What a DUF4031 domain-containing protein asks of a minibinder

The binder covers a patch of the target where greasy and charged surface lie side by side: helix faces lined with small residues, a proline-rich turn, and acidic and basic side chains around them. The target is a DUF4031 domain-containing protein, and the binder is a 92-residue minibinder. All the structures here, and all the verdicts on binding, are computed and not measured, so whether any design really binds is unknown.

Target sequence: MTVYIDPPTWPGHGRMWSHLVSDVSFEELHAFAARIGCPPRAFERDHYDVPEAHYADAVRAGAKEVGSKEIVRRITAAGLRRPKGRPAPSLPASTAPSASV
Starting binder sequence: SFHHEYEYSEEDALFYIDQLIRVAKKENPSEEIARIFLENFLKIGAGYKKAIKKLKKAIKEVKGNPKGLKILKKALKEVEKALKKAEKAANQ

A model of the two together, with the target as the first chain:
Amino acid sequence: MTVYIDPPTWPGHGRMWSHLVSDVSFEELHAFAARIGCPPRAFERDHYDVPEAHYADAVRAGAKEVGSKEIVRRITAAGLRRPKGRPAPSLPASTAPSASV
Amino acid sequence: SFHHEYEYSEEDALFYIDQLIRVAKKENPSEEIARIFLENFLKIGAGYKKAIKKLKKAIKEVKGNPKGLKILKKALKEVEKALKKAEKAANQ
Repeated sequence: MTVYIDPPTWPGHGRMWSHLVSDVSFEELHAFAARIGCPPRAFERDHYDVPEAHYADAVRAGAKEVGSKEIVRRITAAGLRRPKGRPAPSLPASTAPSASV
Repeated sequence: SFHHEYEYSEEDALFYIDQLIRVAKKENPSEEIARIFLENFLKIGAGYKKAIKKLKKAIKEVKGNPKGLKILKKALKEVEKALKKAEKAANQ
């Protein structure tokens, strides 16, 4: 199982949404989303936004139901996390004086 | 309004062609994944001429990869067939 979805509890545009992710590749995520009718424009950096109306379709197609924290944990561990804004670098601890950011 | 969130654009269609080409360029391409992208491109019904251009370019780029070449040539044939059908319908 390589695709995961969280419950449709995220509000937007007058409806509720889930996040659909892969812990294998964006290619597999895109193919899965295409199969369930989720358009490419619903892809946001590292996940698809899936409206509540299509949540059951995603689960029926094989997405594993998980919590939102597990979504982030799995895609981070797979190296697929693409956060909005400033990346949190995996730094060598304190080997250089901080620069202004 | 919110119904427009499910409508597909030419950019969506060409995204599927780009993904199909990406699959075809892999050392061991998945025919199943490529077929999914092709089928979804064809459902949208947009971007045929641009897709043909992209597929012809990709065919030149994947020489020496017989599985990738097979995928691209099949996709090109299907998109060319769809374009001819669309042009015929538009002229009626």

In the starting model, the binder's first loop and helix 1 meet the target's Gly37 to Arg41 stretch, with Glu5 in a salt bridge to the target's Arg15. Further along, helix 1, the loop after it and helix 2 cover the target's Glu27, His30, Ala31 and Ala34. This design is the first running best. Each variant below is compared with the running best of its moment.

1. Would the variant with tryptophan in place of Glu7, glutamine in place of Tyr8 and histidine in place of Lys26 bind the target weaker than the running best, or stronger?
Prediction: Weaker, most likely. The running best stays. Trp7, in the first loop, keeps its backbone hydrogen bond to the target's Arg41. Next to it, Tyr8 had covered Pro39 and Pro40 and bonded to the backbone of Gly37, while Gln8 only grazes Pro39. His26, in the loop after helix 1, still touches Glu27 but loses the salt bridge Lys26 made. The binder also shifts, and the three mutations cannot be judged separately.

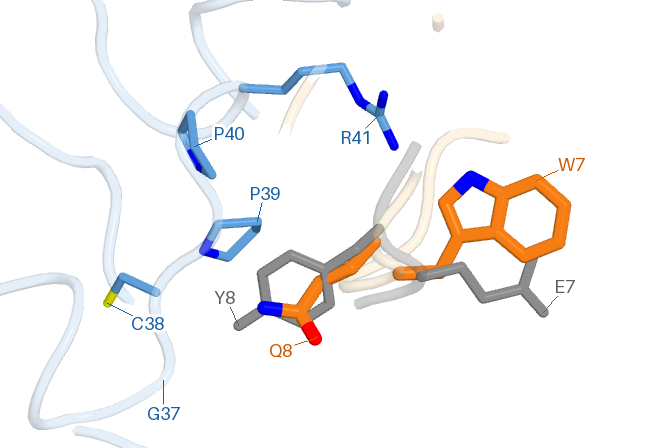
Close-up of tryptophan in place of Glu7 and glutamine in place of Tyr8, near the target's Gly37, Cys38, Pro39, Pro40 and Arg41; old side chains are gray, new ones orange and target residues blue. Here and below, any dashes link polar atoms that lie close in one sampled model; the text counts only contacts that most of the models share.

2. Is binding to the target enhanced by the variant with methionine in place of Gln19?
Prediction: Yes, enhanced. This becomes the running best. Position 19 is in helix 1, and both the old and the new side chain rest against the target's His30. Methionine is less polar, which probably suits this contact better. Nearby, the binder's Arg22 now reaches the target's Glu27 and forms a salt bridge.

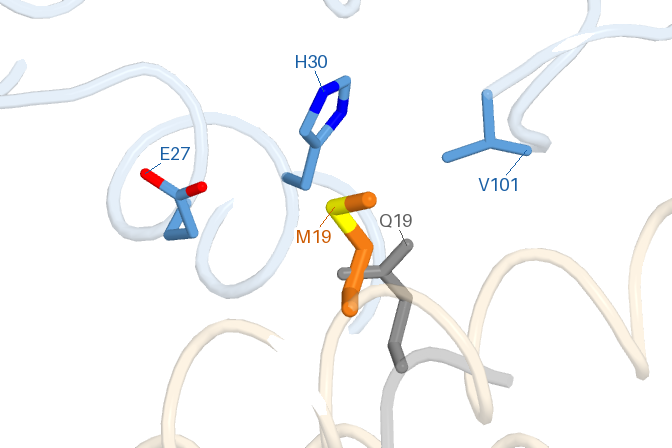
Close-up of methionine in place of Gln19, with the target's Glu27, His30 and Val101.

3. Assume asparagine in place of Ile33 were introduced. Is binding to the target predicted to drop?
Prediction: No, it's predicted to rise. The variant is the new running best. Ile33, in helix 2, leaned on the target's Glu28. Asn33 hydrogen-bonds to both Glu27 and Glu28 and also touches Ala31. A polar side chain probably suits these acidic neighbors better than a greasy one. The gain comes despite a shifted pose in which Arg22 lets go of Glu27.

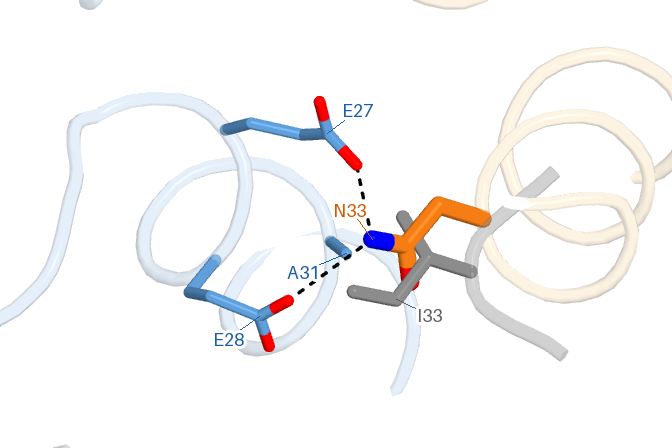
Close-up of asparagine in place of Ile33, with the target's Glu27, Glu28 and Ala31.

4. Would the variant with glutamine in place of Phe37 bind the target weaker than the running best, or stronger?
Prediction: Much weaker, most likely. The mutation is not kept. Phe37, in helix 2, lies against the target's His30 and Ala31. With Gln37 the modelled complex is too uncertain for its contacts to be read. Glutamine has no aromatic ring to fill that place, which is a plausible reason for the loss.

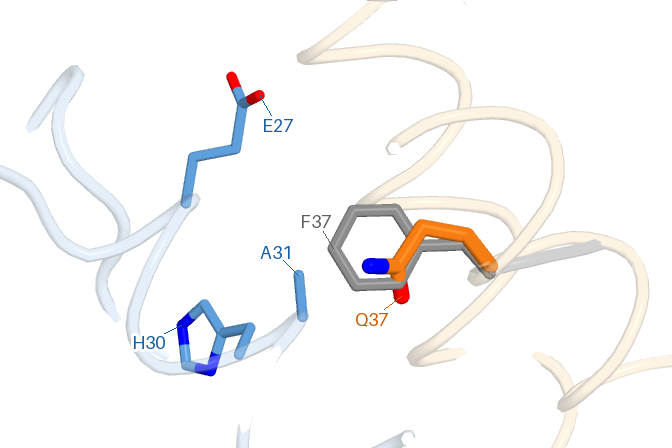
Close-up of glutamine in place of Phe37, the variant laid onto the earlier design's pose, with the target's Glu27, His30 and Ala31.

5. Is binding to the target enhanced by the variant with glutamate in place of His3, tyrosine in place of Glu5 and aspartate in place of Tyr6?
Prediction: Yes, enhanced. All three mutations, in the first loop, pass into the running best. Before, His3 and Glu5 had no steady contact and Tyr6 lay on the target's Pro39. Now Glu3 makes a backbone hydrogen bond to Arg15, and Asp6 hydrogen-bonds to His54. Tyr5 nestles among Trp17, Cys38, Pro39, Ala42, Pro51 and His54, bonds to the backbone of Asp49, and makes a backbone hydrogen bond of its own to Arg41. The large aromatic side chain may matter most, but this variant alone cannot show that.

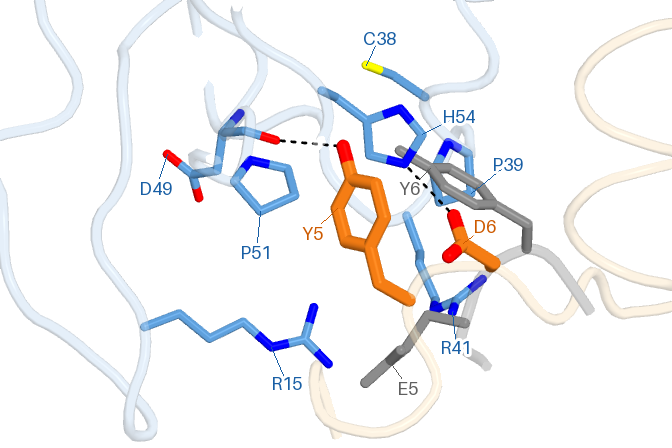
Close-up of tyrosine in place of Glu5 and aspartate in place of Tyr6, with the target's Arg15, Cys38, Pro39, Arg41, Asp49, Pro51 and His54.

6. Assume tyrosine in place of His4 were introduced. Is binding to the target predicted to drop?
Prediction: Yes, predicted to drop. The running best keeps His4. This first-loop residue holds the target's Arg41 through its backbone, and Tyr4 does the same. Asn33 even regains its hydrogen bond to Glu28. The contacts don't explain the loss.

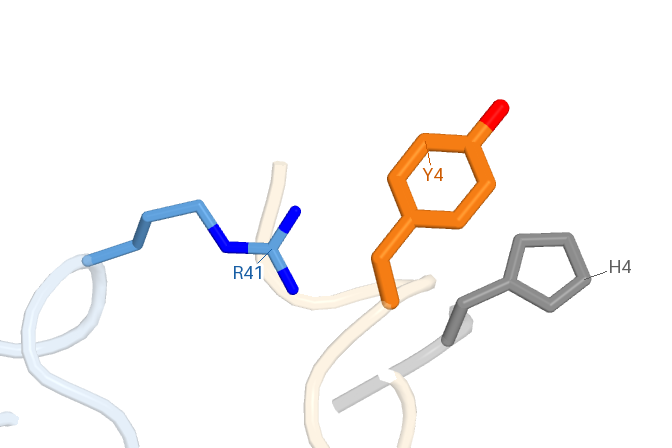
Close-up of tyrosine in place of His4, with the target's Arg41.

7. Would the variant with leucine in place of Lys26 bind the target weaker than the running best, or stronger?
Prediction: Much weaker, most likely. Lys26 stays. From the loop after helix 1, it forms a salt bridge with the target's Glu27, and Leu26 has no steady contact. Leucine carries no charge to pair with the glutamate, a likely cause. Arg22 takes up a salt bridge to Glu27, but Asn33 loses its hold there.

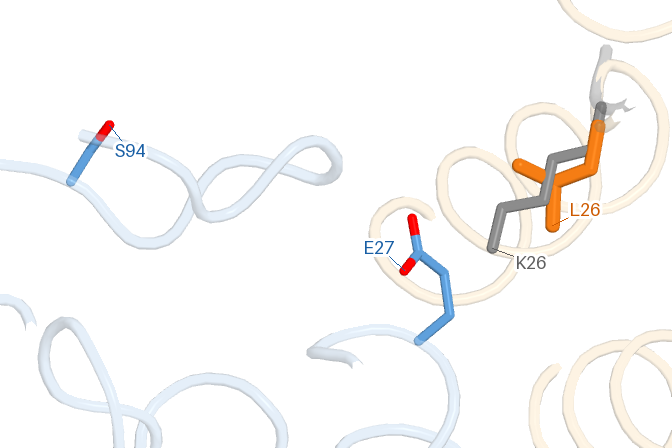
Close-up of leucine in place of Lys26, with the target's Glu27 and Ser94.

8. Is binding to the target enhanced by the variant with aspartate in place of Glu3, phenylalanine in place of Tyr5 and glutamine in place of Asp12?
Prediction: No, strongly diminished. None of the three is carried forward. In the first loop, Asp3 loses the backbone bond to the target's Arg15. Phe5 keeps most of the greasy contacts but neither hydrogen bond. At the start of helix 1, Gln12 still touches Pro40 and Arg41 but, being uncharged, cannot keep Asp12's salt bridge to Arg41. The blame cannot be divided among them.

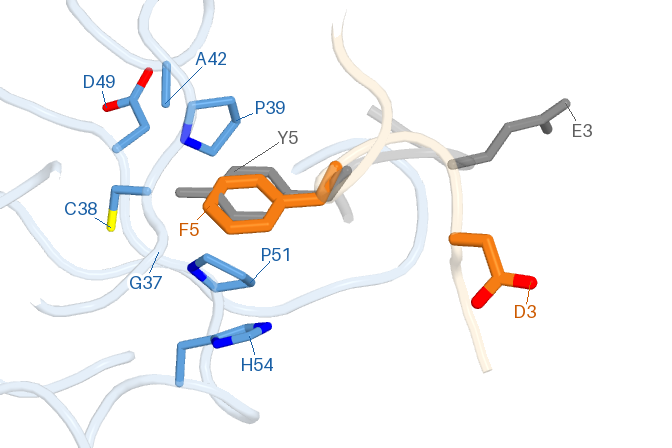
Close-up of phenylalanine in place of Tyr5 and aspartate in place of Glu3, with the target's Gly37, Cys38, Pro39, Ala42, Asp49, Pro51 and His54.

9. Assume proline in place of Tyr8 were introduced. Is binding to the target predicted to drop?
Prediction: Yes, predicted to drop. The running best retains Tyr8. That first-loop side chain covers the target's Pro39 and Pro40 and bonds to the backbone of Gly37; Pro8 keeps none of this. Proline has neither the aromatic ring nor the hydroxyl, which probably accounts for part of the loss. The pose also shifts, and the backbone bonds from Phe2, His4 and Tyr5 disappear.

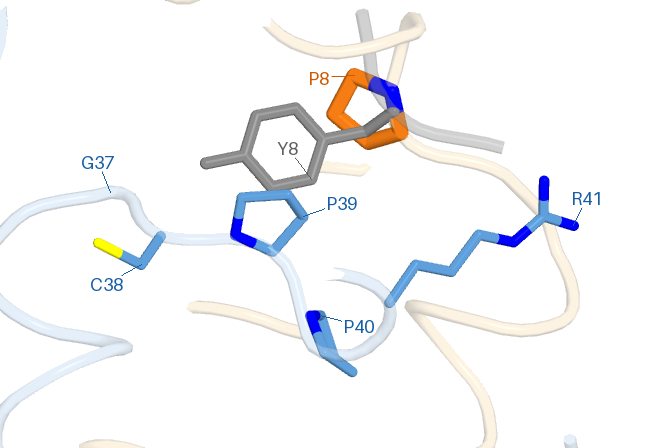
Close-up of proline in place of Tyr8, with the target's Gly37, Cys38, Pro39, Pro40 and Arg41.

10. Would the variant with alanine in place of Asp12, leucine in place of Arg22 and leucine in place of Val23 bind the target weaker than the running best, or stronger?
Prediction: Much weaker, most likely. The running best is unchanged. All three positions are in helix 1. Ala12 still touches the target's Pro40 but has no charge to pair with Arg41. Leu22 loses Arg22's contact and hydrogen bond with Ser98, while Leu23 meets Glu27 much as Val23 did. That makes position 23 the least obvious culprit, though nothing here isolates it.

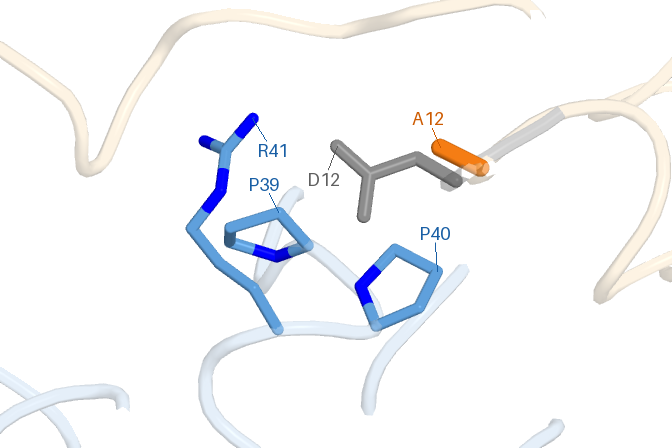
Close-up of alanine in place of Asp12, with the target's Pro39, Pro40 and Arg41.

11. Is binding to the target enhanced by the variant with glutamine in place of His4, methionine in place of Tyr5 and valine in place of Tyr16?
Prediction: No, strongly diminished. The mutations are dropped. In the running best, His4 and Tyr5 anchor the first loop, and Tyr16, in helix 1, rests on the target's Ala34 and Pro40. The variant's modelled placement is too unsure to show what replaces those contacts. Two aromatic rings are lost at once, a possible reason, but the shares are unknown.

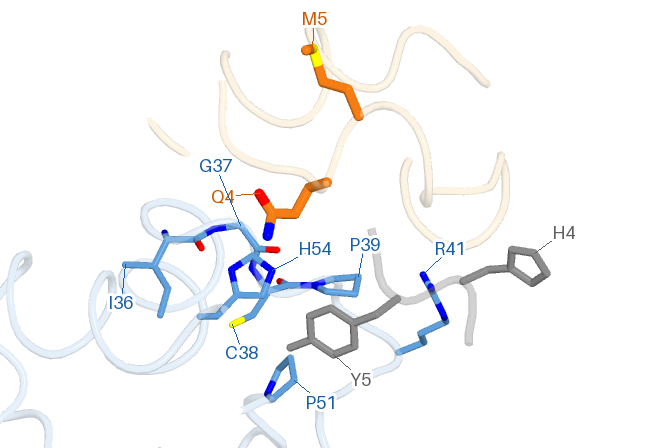
Close-up of methionine in place of Tyr5 and glutamine in place of His4, the variant laid onto the earlier design's pose, with the target's Ile36, Gly37, Cys38, Pro39, Arg41, Pro51 and His54.

12. Assume glutamate in place of Tyr5 were introduced. Is binding to the target predicted to drop?
Prediction: Yes, predicted to drop. Tyr5 remains. This puts back the starting residue at that first-loop position, and Glu5 finds no steady contact where Tyr5 had touched six target residues. An acidic side chain probably fits poorly in a largely greasy pocket. Asp6 also loses its bond to His54. With only one mutation, this supports giving Tyr5 a real share of the earlier three-part gain.

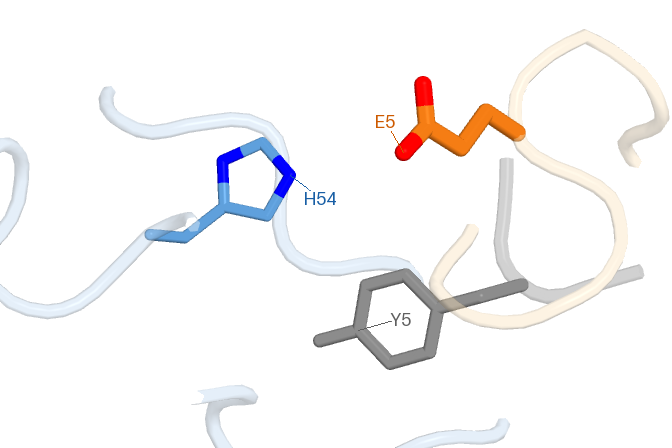
Close-up of glutamate in place of Tyr5, the old binder laid onto the new pose, with the target's His54.

13. Would the variant with glutamine in place of Phe2, phenylalanine in place of Tyr5 and tryptophan in place of Tyr16 bind the target weaker than the running best, or stronger?
Prediction: Much weaker, most likely. The running best holds. In the first loop, Phe2 had touched the target's His13 and Trp17 and made a backbone bond to Arg15; Gln2 has no steady contact. Phe5 loses Trp17, Ala42 and both hydrogen bonds. In helix 1, Trp16 keeps Ala34 and Pro40 and adds His30. The losses in the loop are the likelier cause, but the mutations came together.

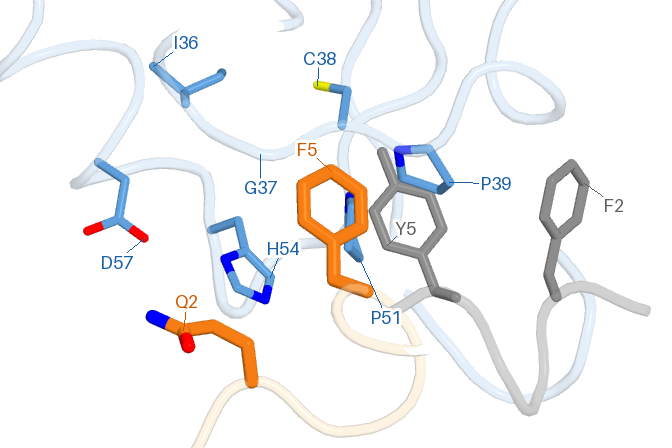
Close-up of phenylalanine in place of Tyr5 and glutamine in place of Phe2, with the target's Ile36, Gly37, Cys38, Pro39, Pro51, His54 and Asp57.

14. Is binding to the target enhanced by the variant with threonine in place of Asn40?
Prediction: No, essentially unaltered. The running best keeps Asn40. Either side chain, in helix 2, rests against the target's Ala34. Both are small and polar, so the swap probably asks little of this spot. Small gains and losses elsewhere seem to balance.

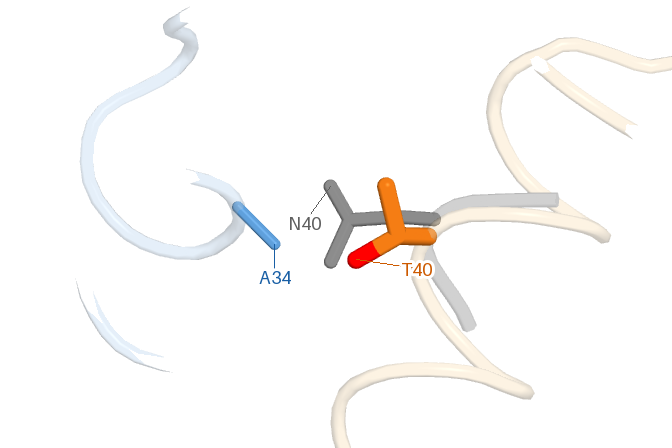
Close-up of threonine in place of Asn40, with the target's Ala34.

15. Assume phenylalanine in place of Lys26 were introduced. Is binding to the target predicted to drop?
Prediction: Yes, predicted to drop. Lys26 stays once more. Phe26, in the loop after helix 1, does lie against the target's Glu27, but it has no charge with which to replace the salt bridge, a likely reason for the loss. Arg22 forms one instead, while Asn33 trades its contacts with Glu27 for a bond to Glu28.

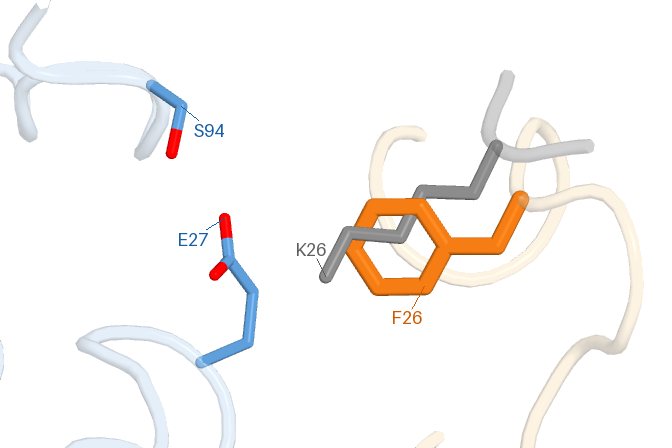
Close-up of phenylalanine in place of Lys26, with the target's Glu27 and Ser94.

16. Would the variant with glutamine in place of Tyr5 bind the target weaker than the running best, or stronger?
Prediction: Weaker, most likely. The mutation is left out. Gln5, in the first loop, merely brushes the target's Arg41. It is uncharged, so charge alone cannot explain why glutamate failed here too; the missing aromatic ring is the likelier common cause. Phe2 and Asp6 also lose contacts, with Arg15 and His54 among the partners given up.

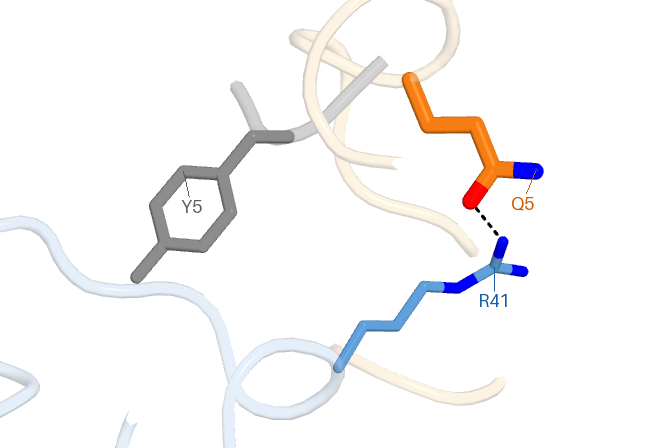
Close-up of glutamine in place of Tyr5, the old binder laid onto the new pose, with the target's Arg41.

17. Is binding to the target enhanced by the variant with glutamate in place of Tyr5, aspartate in place of Glu7 and phenylalanine in place of Tyr16?
Prediction: No, strongly diminished. The running best is untouched. Glu5 again has no steady contact, and Asp7, also in the first loop, has only a faint one with the target's Arg41. Phe16, in helix 1, still covers Ala34 and Pro40. The predicted drop is larger than with Glu5 alone, so the other mutations may add to it, but which one does is unclear.

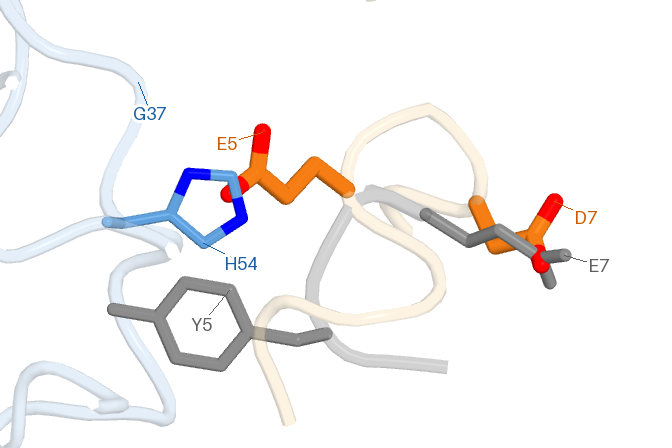
Close-up of glutamate in place of Tyr5 and aspartate in place of Glu7, the old binder laid onto the new pose, with the target's Gly37 and His54.

18. Assume asparagine in place of Phe2, aspartate in place of Glu7 and arginine in place of Lys26 were introduced. Is binding to the target predicted to drop?
Prediction: Yes, predicted to drop. The running best stands. Asn2, in the first loop, loses every steady contact Phe2 had. Asp7 keeps the backbone bond to the target's Arg41, and Arg26, after helix 1, keeps the salt bridge to Glu27. Losing the greasy ring at position 2 is therefore the likeliest reason, though not an isolated one.

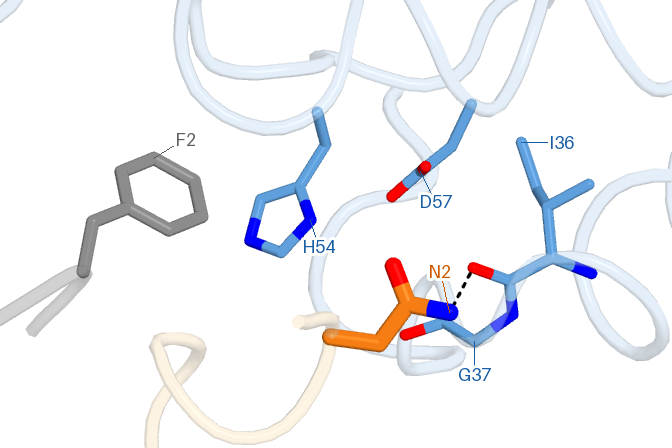
Close-up of asparagine in place of Phe2, the old binder laid onto the new pose, with the target's Ile36, Gly37, His54 and Asp57.

The overall best is the design carrying Glu3, Tyr5, Asp6, Met19 and Asn33. It is predicted to bind much more strongly than the starting design, and its modelled interface is confident.

Final binder sequence: SFEHYDEYSEEDALFYIDMLIRVAKKENPSEENARIFLENFLKIGAGYKKAIKKLKKAIKEVKGNPKGLKILKKALKEVEKALKKAEKAANQ

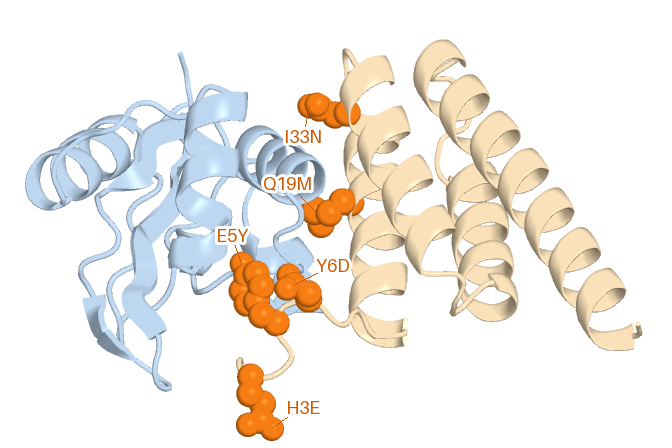
The whole final complex, with the target in pale blue, the binder in pale orange, and the side chains that differ from the start as orange spheres.

What does this target want from a binder? The predictions favor an aromatic anchor in the first loop. Tyrosine at position 5 fits among the target's Trp17, Cys38, Pro39, Ala42, Pro51 and His54, and glutamate or glutamine there is predicted to cost binding. Phenylalanine keeps part of the contact but was tried only alongside other mutations. Tyr8 suits the target's Pro39 and Pro40, and proline is a poor substitute. Phe2 also looks worth keeping, with less certainty.

Along the helices, the predictions favor a greasy ring at position 37 against His30 and Ala31, methionine at 19 against His30, and asparagine at 33 beside the acidic Glu27 and Glu28. Position 40 accepts asparagine or threonine. Lysine at 26 pairs with Glu27, and uncharged leucine or phenylalanine is best avoided there. An acidic residue at 12 probably helps by pairing with Arg41, though it was never tested alone. His4 is best left in place, for reasons the contacts don't reveal.